Edits to a nanobody against a phage gp6-like head-tail connector protein

The target was a phage gp6-like head-tail connector protein, with this sequence: MQRIDLARAKLHLRVDGDEEDALIEGWIAAAYLAIEGKIFAKLYEDQAEIPEGAVGLVIDEAIHSAAQLIIGHLYANREAVAPGQAAGIPMGADWLLLPYINTAGGF

The binder began as this nanobody, numbered sequentially along the chain rather than by an antibody scheme: EVQLVESGGGLVQPGRSLTLSCAASGSISDFSTSGWYRQAPGKQRELVAAIHESITQYADSVKGRFTISRDNAKNSIYLQMNSLRPEDTALYYCARDDVLLSSEVYWGQGTQVTVSS

The two are predicted to dock like this:
């Protein structure tokens, strides 16, 4: 599946104006990085994009859903971001990533 | 405030079915994930099933036997439990995480499911 783009994120967040576009694009990128960090794999839009010998996963519906939740989380908590503070993945997003999470101490 | 109330637990024989219900006092948003957890005596709480919009996930131990679903009009989620086994005996909790309403997960009080021959 394709990554969530700005127009789709704004539609889901119900954002009408363009004043926050750069912030929302940053949150989209952060969401996918957070998922990759959680599952210890790079995300690709299709199988053909995975380099030979690389550890990668194709974005599916569950990863898409988790990304939406993380974007929403960052949107709702924008003022709580402080230097050195790691952005947590919402518990609901963890639930959707269950098949991809290494179970050794992961929960 | 969101309140979650589970129902539908009980004592059943192995191989039978139960449907658990969880009614919520607040509306479900696109940023809400709902789930069922269970905890058996002496064990850690484990996620059984989760649902966000139409996307579902299941613990391996229940795949093919349990089905999570939701009814937005009734603001409720369900767990259909088929082919019940003694190892499914646990206290079952409903949970909801809505990233736009609160930073906290809401939990129900739990409903007991006992599978005994």
């Amino acid at each position: 599946m394709q990554r969530i783009d700005l127009a789709r994120a704004k539609l889901h967040l119900r954002v009408d104006g363009d004043e926050e576009d750069a912030l929302i694009e940053g949150w989209i990128a952060a969401a996918y990085l957070a998922i990759e960090g959680k599952i210890f794999a790079k995300l690709y839009e299709d199988q053909a994009e995975i380099p030979e010998g690389a550890v990668g996963l194709v974005i599916d519906e569950a990863i898409h859903s988790a990304a939406q939740l993380i974007i929403g989380h960052l949107y709702a908590n924008r003022e709580a971001v402080a230097p050195g503070q790691a952005a947590g993945i919402p518990m609901g997003a963890d639930w959707l990533l269950l098949p991809y999470i290494n179970t050794a101490g992961g929960f | 405030e969101v309140q979650l109330v589970e129902s539908g637990g009980g004592l059943v024989q192995p191989g039978r079915s139960l449907t658990l219900s969880c009614a919520a006092s607040g509306s479900i948003s696109d940023f809400s994930t709902s789930g069922w957890y269970r905890q058996a005596p002496g064990k850690q709480r484990e996620l059984v099933a989760a649902i966000h919009e139409s996307i579902t996930q299941y613990a391996d131990s229940v795949k093919g036997r349990f089905t999570i679903s939701r009814d937005n009009a009734k603001n409720s989620i369900y767990l259909q439990m088929n082919s019940l086994r003694p190892e499914d005996t646990a206290l079952y909790y409903c949970a909801r995480d809505d990233v736009l309403l609160s930073s906290e997960v809401y939990w129900g009080q739990g409903t007991q499911v006992t599978v005994s021959s």

All structures were modelled, and every effect on binding is a prediction rather than a measurement.

The first trial made the edit p.Ala95Glu in the binder's CDR3, where alanine lay against target Trp95. The result was a large predicted loss, and the starting design remained the running best. The variant could not be placed reliably on the target. A longer, charged side chain probably fitted poorly where a methyl group had met the indole ring.

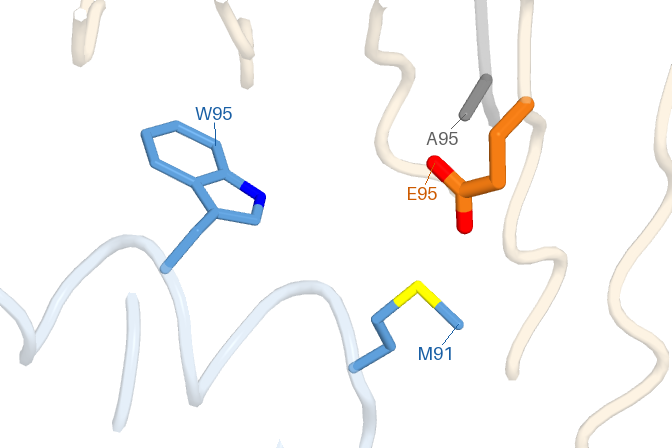
The edit p.Ala95Glu, with the old side chain in gray, the new one in orange, and target Met91 and Trp95 in blue. Throughout, dashed lines are the polar contacts of just the one model drawn; the text counts only contacts that most of the models share.

Trial 2 introduced p.Thr33Asp in CDR1, replacing a threonine that rested on target Gly92 and Trp95. Predicted binding was much weaker than for the running best. No dependable bound structure emerged, but aspartate lacks threonine's methyl group, and its charge may have been costly to bury against this largely nonpolar patch.

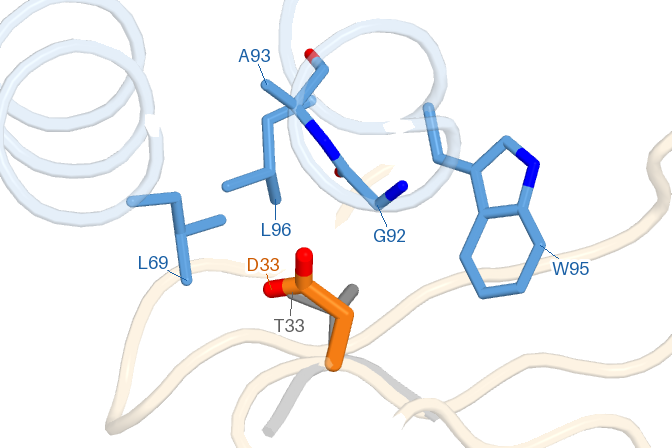
The p.Thr33Asp variant laid onto the earlier design's pose, near target Gly92, Trp95 and Leu96.

In trial 3, p.Phe31Ile replaced a CDR1 ring that touched target His12, Leu13 and Gly72. The variant came out far behind in the prediction, and its position on the target was uncertain. Since isoleucine is also hydrophobic, the site seemed to need the reach or flat face of an aromatic ring.

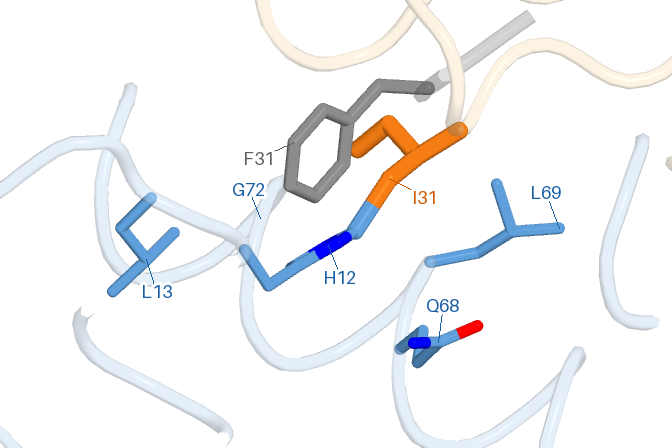
The edit p.Phe31Ile beside target His12, Leu13 and Gly72.

Trial 4 returned to the binder alanine facing target Trp95, with p.Ala95Asp. This design underperformed the running best in silico, and its contacts could not be assigned. Acidic side chains of both lengths had now brought losses, suggesting that a carboxylate was poorly accommodated beside the indole.

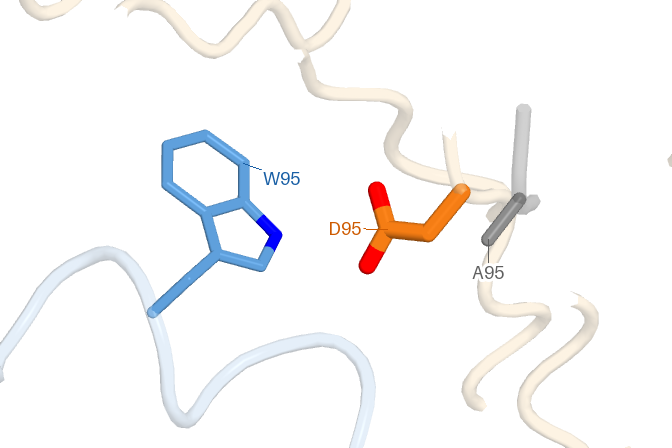
The edit p.Ala95Asp beside target Trp95.

Trial 5 tested p.Asp97Ile in CDR3. The aspartate had hydrogen-bonded to the backbone of target Met91 and Gly92 and packed against the glycine. A large predicted loss followed, with no trustworthy bound arrangement. Isoleucine's side chain cannot make those bonds, but its branched bulk might also have crowded the target loop, and this trial could not distinguish the two effects.

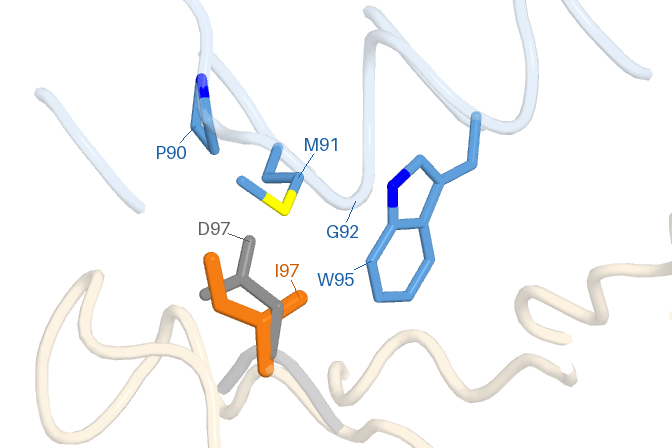
The p.Asp97Ile variant laid onto the earlier design's pose, near target Met91, Gly92 and Trp95.

The edit in trial 6, p.Ser34Met, changed a CDR1 serine that only grazed target Trp95. Predicted binding was weaker than for the running best. The modelled complex was too uncertain to show why, although the longer methionine may have disturbed the binder's own packing around CDR1.

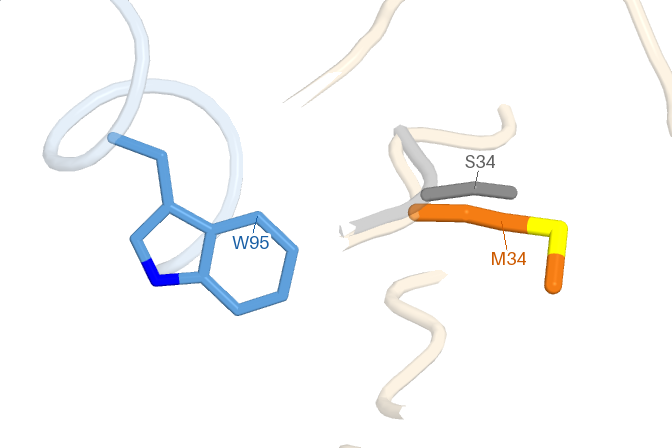
The edit p.Ser34Met with target Trp95.

Trial 7 made p.Gly35Glu at the next binder position, which also had only marginal contact with target Trp95. The variant underperformed by a wide margin in silico and could not be positioned with confidence. Glycine's lack of a side chain plausibly left room for the indole, space that glutamate would fill with bulk and charge.

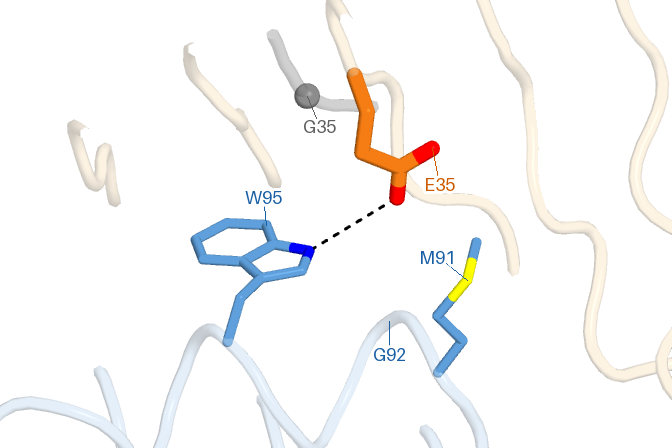
The edit p.Gly35Glu near target Met91, Gly92 and Trp95.

Trial 8 combined p.Phe31Lys and p.Ser32Asn in CDR1. The phenylalanine had contacted target His12, Leu13 and Gly72, while the serine just brushed target Leu69. The pair came out far behind in the prediction, leaving the starting design as the running best. No reliable contacts could be read. Removal of the ring was a likely contributor, given trial 3, but the two edits were not separated.

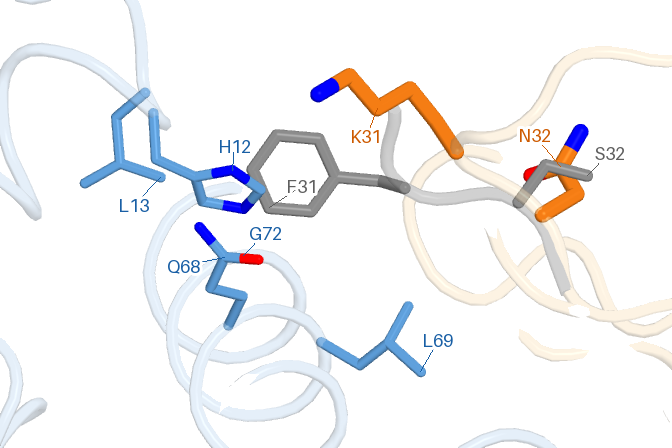
The edits p.Phe31Lys and p.Ser32Asn near target His12, Leu13, Leu69 and Gly72.

In trial 9, p.Ile55Val shortened a CDR2 side chain lying against target Glu61 and Ala62. It produced a predicted gain and was carried forward in the running best. Valine touched the same two residues, so the contacts did not explain the difference. The smaller branched group may simply have sat more comfortably against the helix.

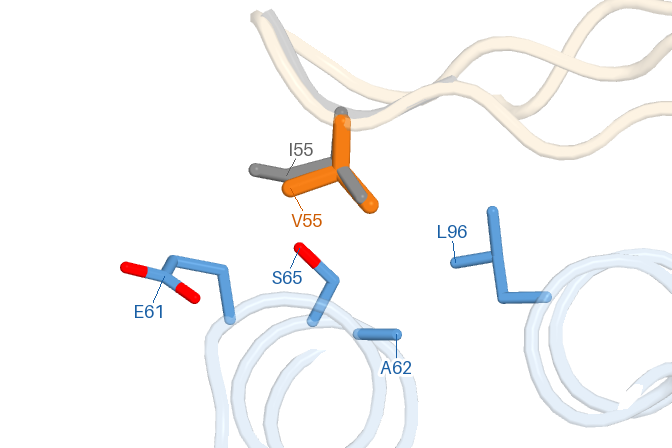
The edit p.Ile55Val beside target Glu61, Ala62 and Ser65.

Trial 10 applied p.Val99Asn in CDR3, where valine packed against target Gly72, His73 and Pro90. Predicted binding was weaker, and the edit was not kept. Asparagine touched target Leu69, Pro90 and Gly92, hydrogen-bonded to the Gly92 backbone, and bonded through its own backbone to target His73. Elsewhere, binder Asp30 gained a salt bridge to target Arg14, binder Leu47 reached target Leu98, and the backbone of binder Leu100 bonded to target Asn77. However, binder Phe31 lost target Leu13 and Gly72, and binder His52 no longer packed against target Ser65. The added polar contacts apparently did not repay the lost packing and the cost of burying an amide.

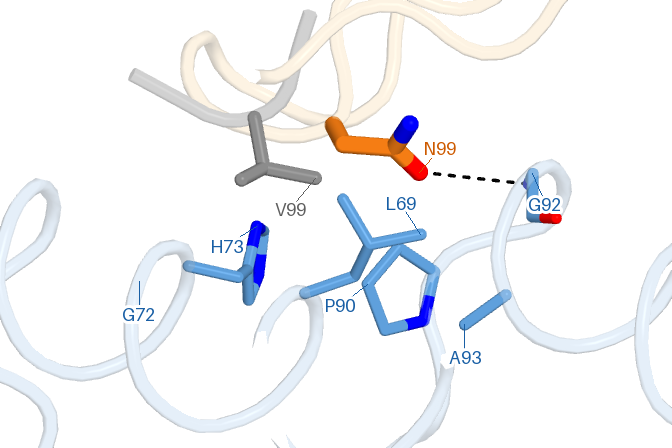
The edit p.Val99Asn among target Leu69, Gly72, His73, Pro90 and Gly92.

Trial 11 tested p.His52Ser in CDR2. The histidine had hydrogen-bonded to target Ser65 and lain against that residue, Leu69 and Leu96. The outcome was a large predicted loss against the running best, with no well-defined bound arrangement. Serine can form hydrogen bonds, but was probably too short to span these helical residues as the ring had.

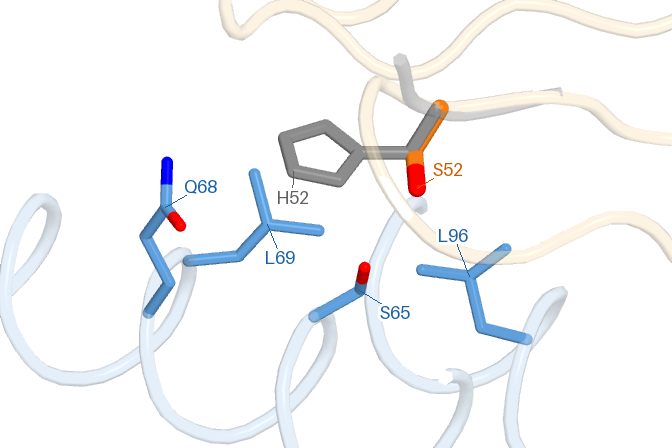
The p.His52Ser variant laid onto the earlier design's pose, near target Ser65, Leu69 and Leu96.

Trial 12 paired p.Asp97Ala with p.Ser103Asp in CDR3. Binder Asp97 had bonded to the backbone of target Met91 and Gly92, whereas Ser103 had no persistent partner on the target. This design outperformed the running best in silico, and both edits were carried forward. Ala97 gave up the hydrogen bonds and packed against target Trp95, while Asp103 still made no lasting contact. Binder Asp30 formed a salt bridge with target Arg14, and binder Leu47 and Val55 reached target Leu98 and Ser65, respectively. Neither edit alone could be credited. Still, the backbone bonds appeared dispensable, making bulk or branching the likelier problem with isoleucine in trial 5.

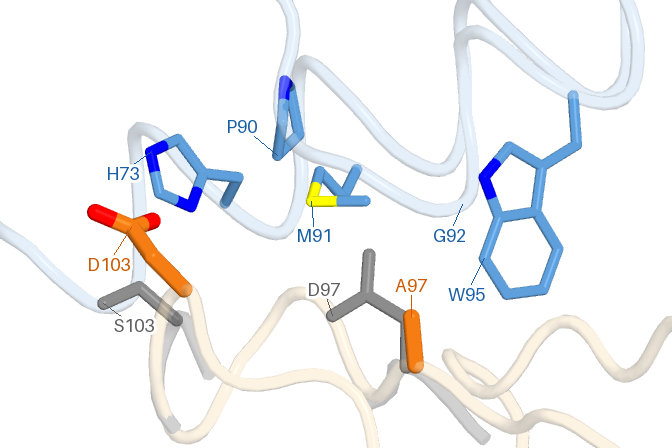
The edits p.Asp97Ala and p.Ser103Asp, with target Met91, Gly92 and Trp95.

In trial 13, p.Phe31Trp changed the CDR1 ring that met target His12, Leu13 and Gly72. Predicted binding was stronger, and the variant became the running best. Tryptophan kept target Leu13 and Gly72, left His12, and added Gln68 and Leu69. The salt bridge from binder Asp30 to target Arg14 disappeared, as did the contact of binder Val55 with target Ser65. Broader aromatic coverage of the helix probably outweighed these changes, consistent with the predicted losses in both variants lacking a ring here.

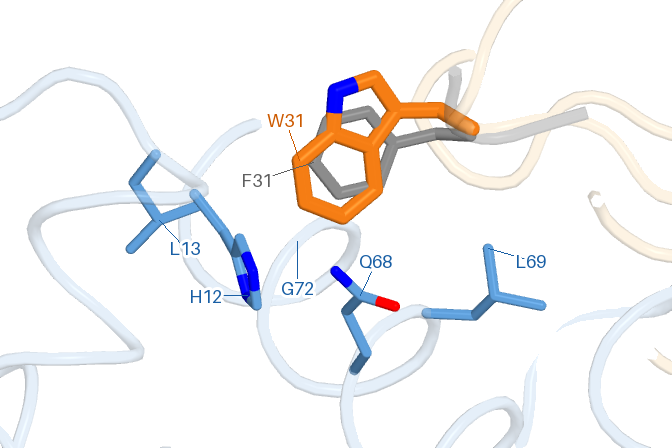
The edit p.Phe31Trp among target His12, Leu13, Gln68, Leu69 and Gly72.

Trial 14 combined p.Ser34Ile in CDR1 with p.Gln57Leu in CDR2. The serine scarcely reached target Trp95, while the glutamine touched target Ala62, Leu96 and Pro99 and hydrogen-bonded to the Leu96 backbone. The design came out far behind in the prediction, and neither edit was kept. Its placement was unreliable. Leucine's inability to form that bond could have mattered, as could extra bulk at binder position 34, where methionine had also underperformed.

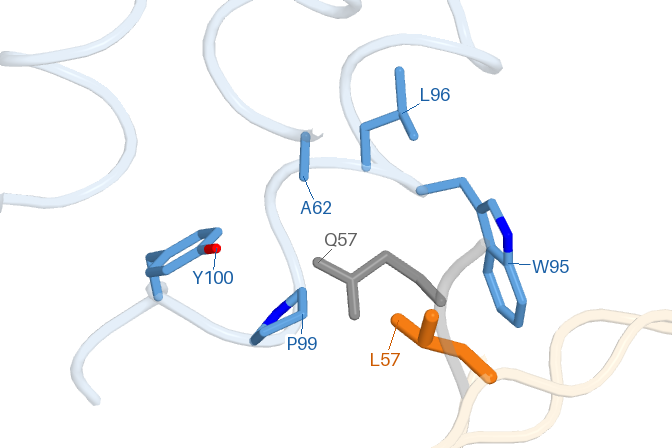
The edit p.Gln57Leu near target Ala62, Leu96 and Pro99.

Trial 15 made p.Ser102Thr in CDR3, at a serine that hydrogen-bonded to target Asn77. Predicted binding was essentially unchanged, and the running best retained serine. Threonine made the same bond, suggesting that either hydroxyl served and the extra methyl group added little.

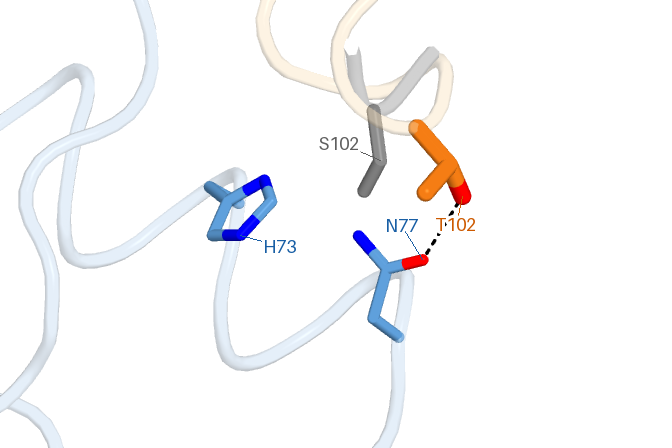
The edit p.Ser102Thr beside target His73 and Asn77.

Trial 16 introduced p.Ala97Asp, restoring the original CDR3 residue where alanine now touched target Met91 and Trp95. The variant came out about level in the prediction, so alanine stayed. Aspartate again bonded to the backbone of target Met91 and Gly92 and packed against Gly92 and Trp95, while binder Gln57 lost contact with target Ala62. The hydrogen bonds may have roughly offset the cost of burying a charge. This tie also cautioned against assigning the gain in trial 12 to alanine alone.

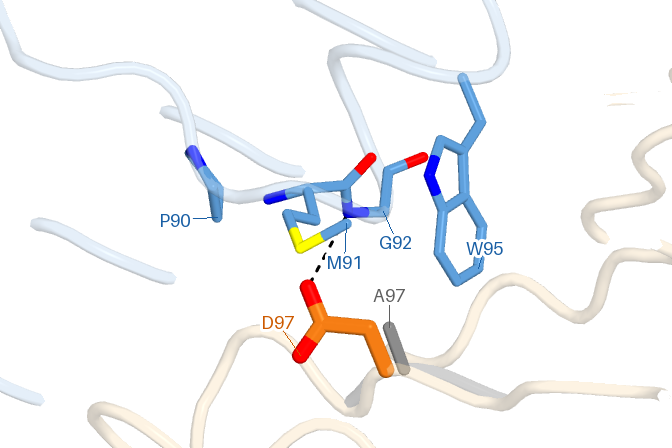
The edit p.Ala97Asp beside target Met91, Gly92 and Trp95.

The overall best was the design from trial 13, carrying p.Phe31Trp, p.Ile55Val, p.Asp97Ala and p.Ser103Asp. It came out far ahead of the starting design in the prediction, and its interface was modelled with moderate confidence. Its sequence was: EVQLVESGGGLVQPGRSLTLSCAASGSISDWSTSGWYRQAPGKQRELVAAIHESVTQYADSVKGRFTISRDNAKNSIYLQMNSLRPEDTALYYCARADVLLSDEVYWGQGTQVTVSS

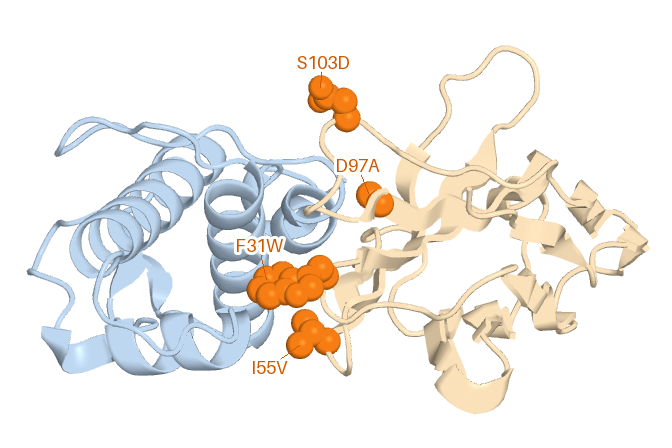
The whole final complex, with the target in pale blue, the binder in pale orange, and side chains that differ from the start as orange spheres.

Overall, the predictions favored a binder that enclosed target Trp95. Binder Thr33, Tyr37, Leu47, Ala50, Ala95, Ala97 and Val105 surrounded that residue, with Tyr37 adding a hydrogen bond. Along the target's helices, they favored a broad aromatic ring at binder position 31, valine over isoleucine at 55, and valine over asparagine at 99. Histidine was preferred to serine at 52, probably for its packing on target Leu69 and Leu96, since its bond to target Ser65 was absent from the best design. Binder Gln57 supplied a hydrogen bond to the target backbone, though it was never edited alone. Binder position 97 accepted alanine or aspartate, and 102 accepted serine or threonine. The changes to avoid, according to the predictions, were acidic side chains at binder positions 33, 35 and 95, bulky hydrophobic ones at 34 and 97, and removal of the ring at 31 or 52.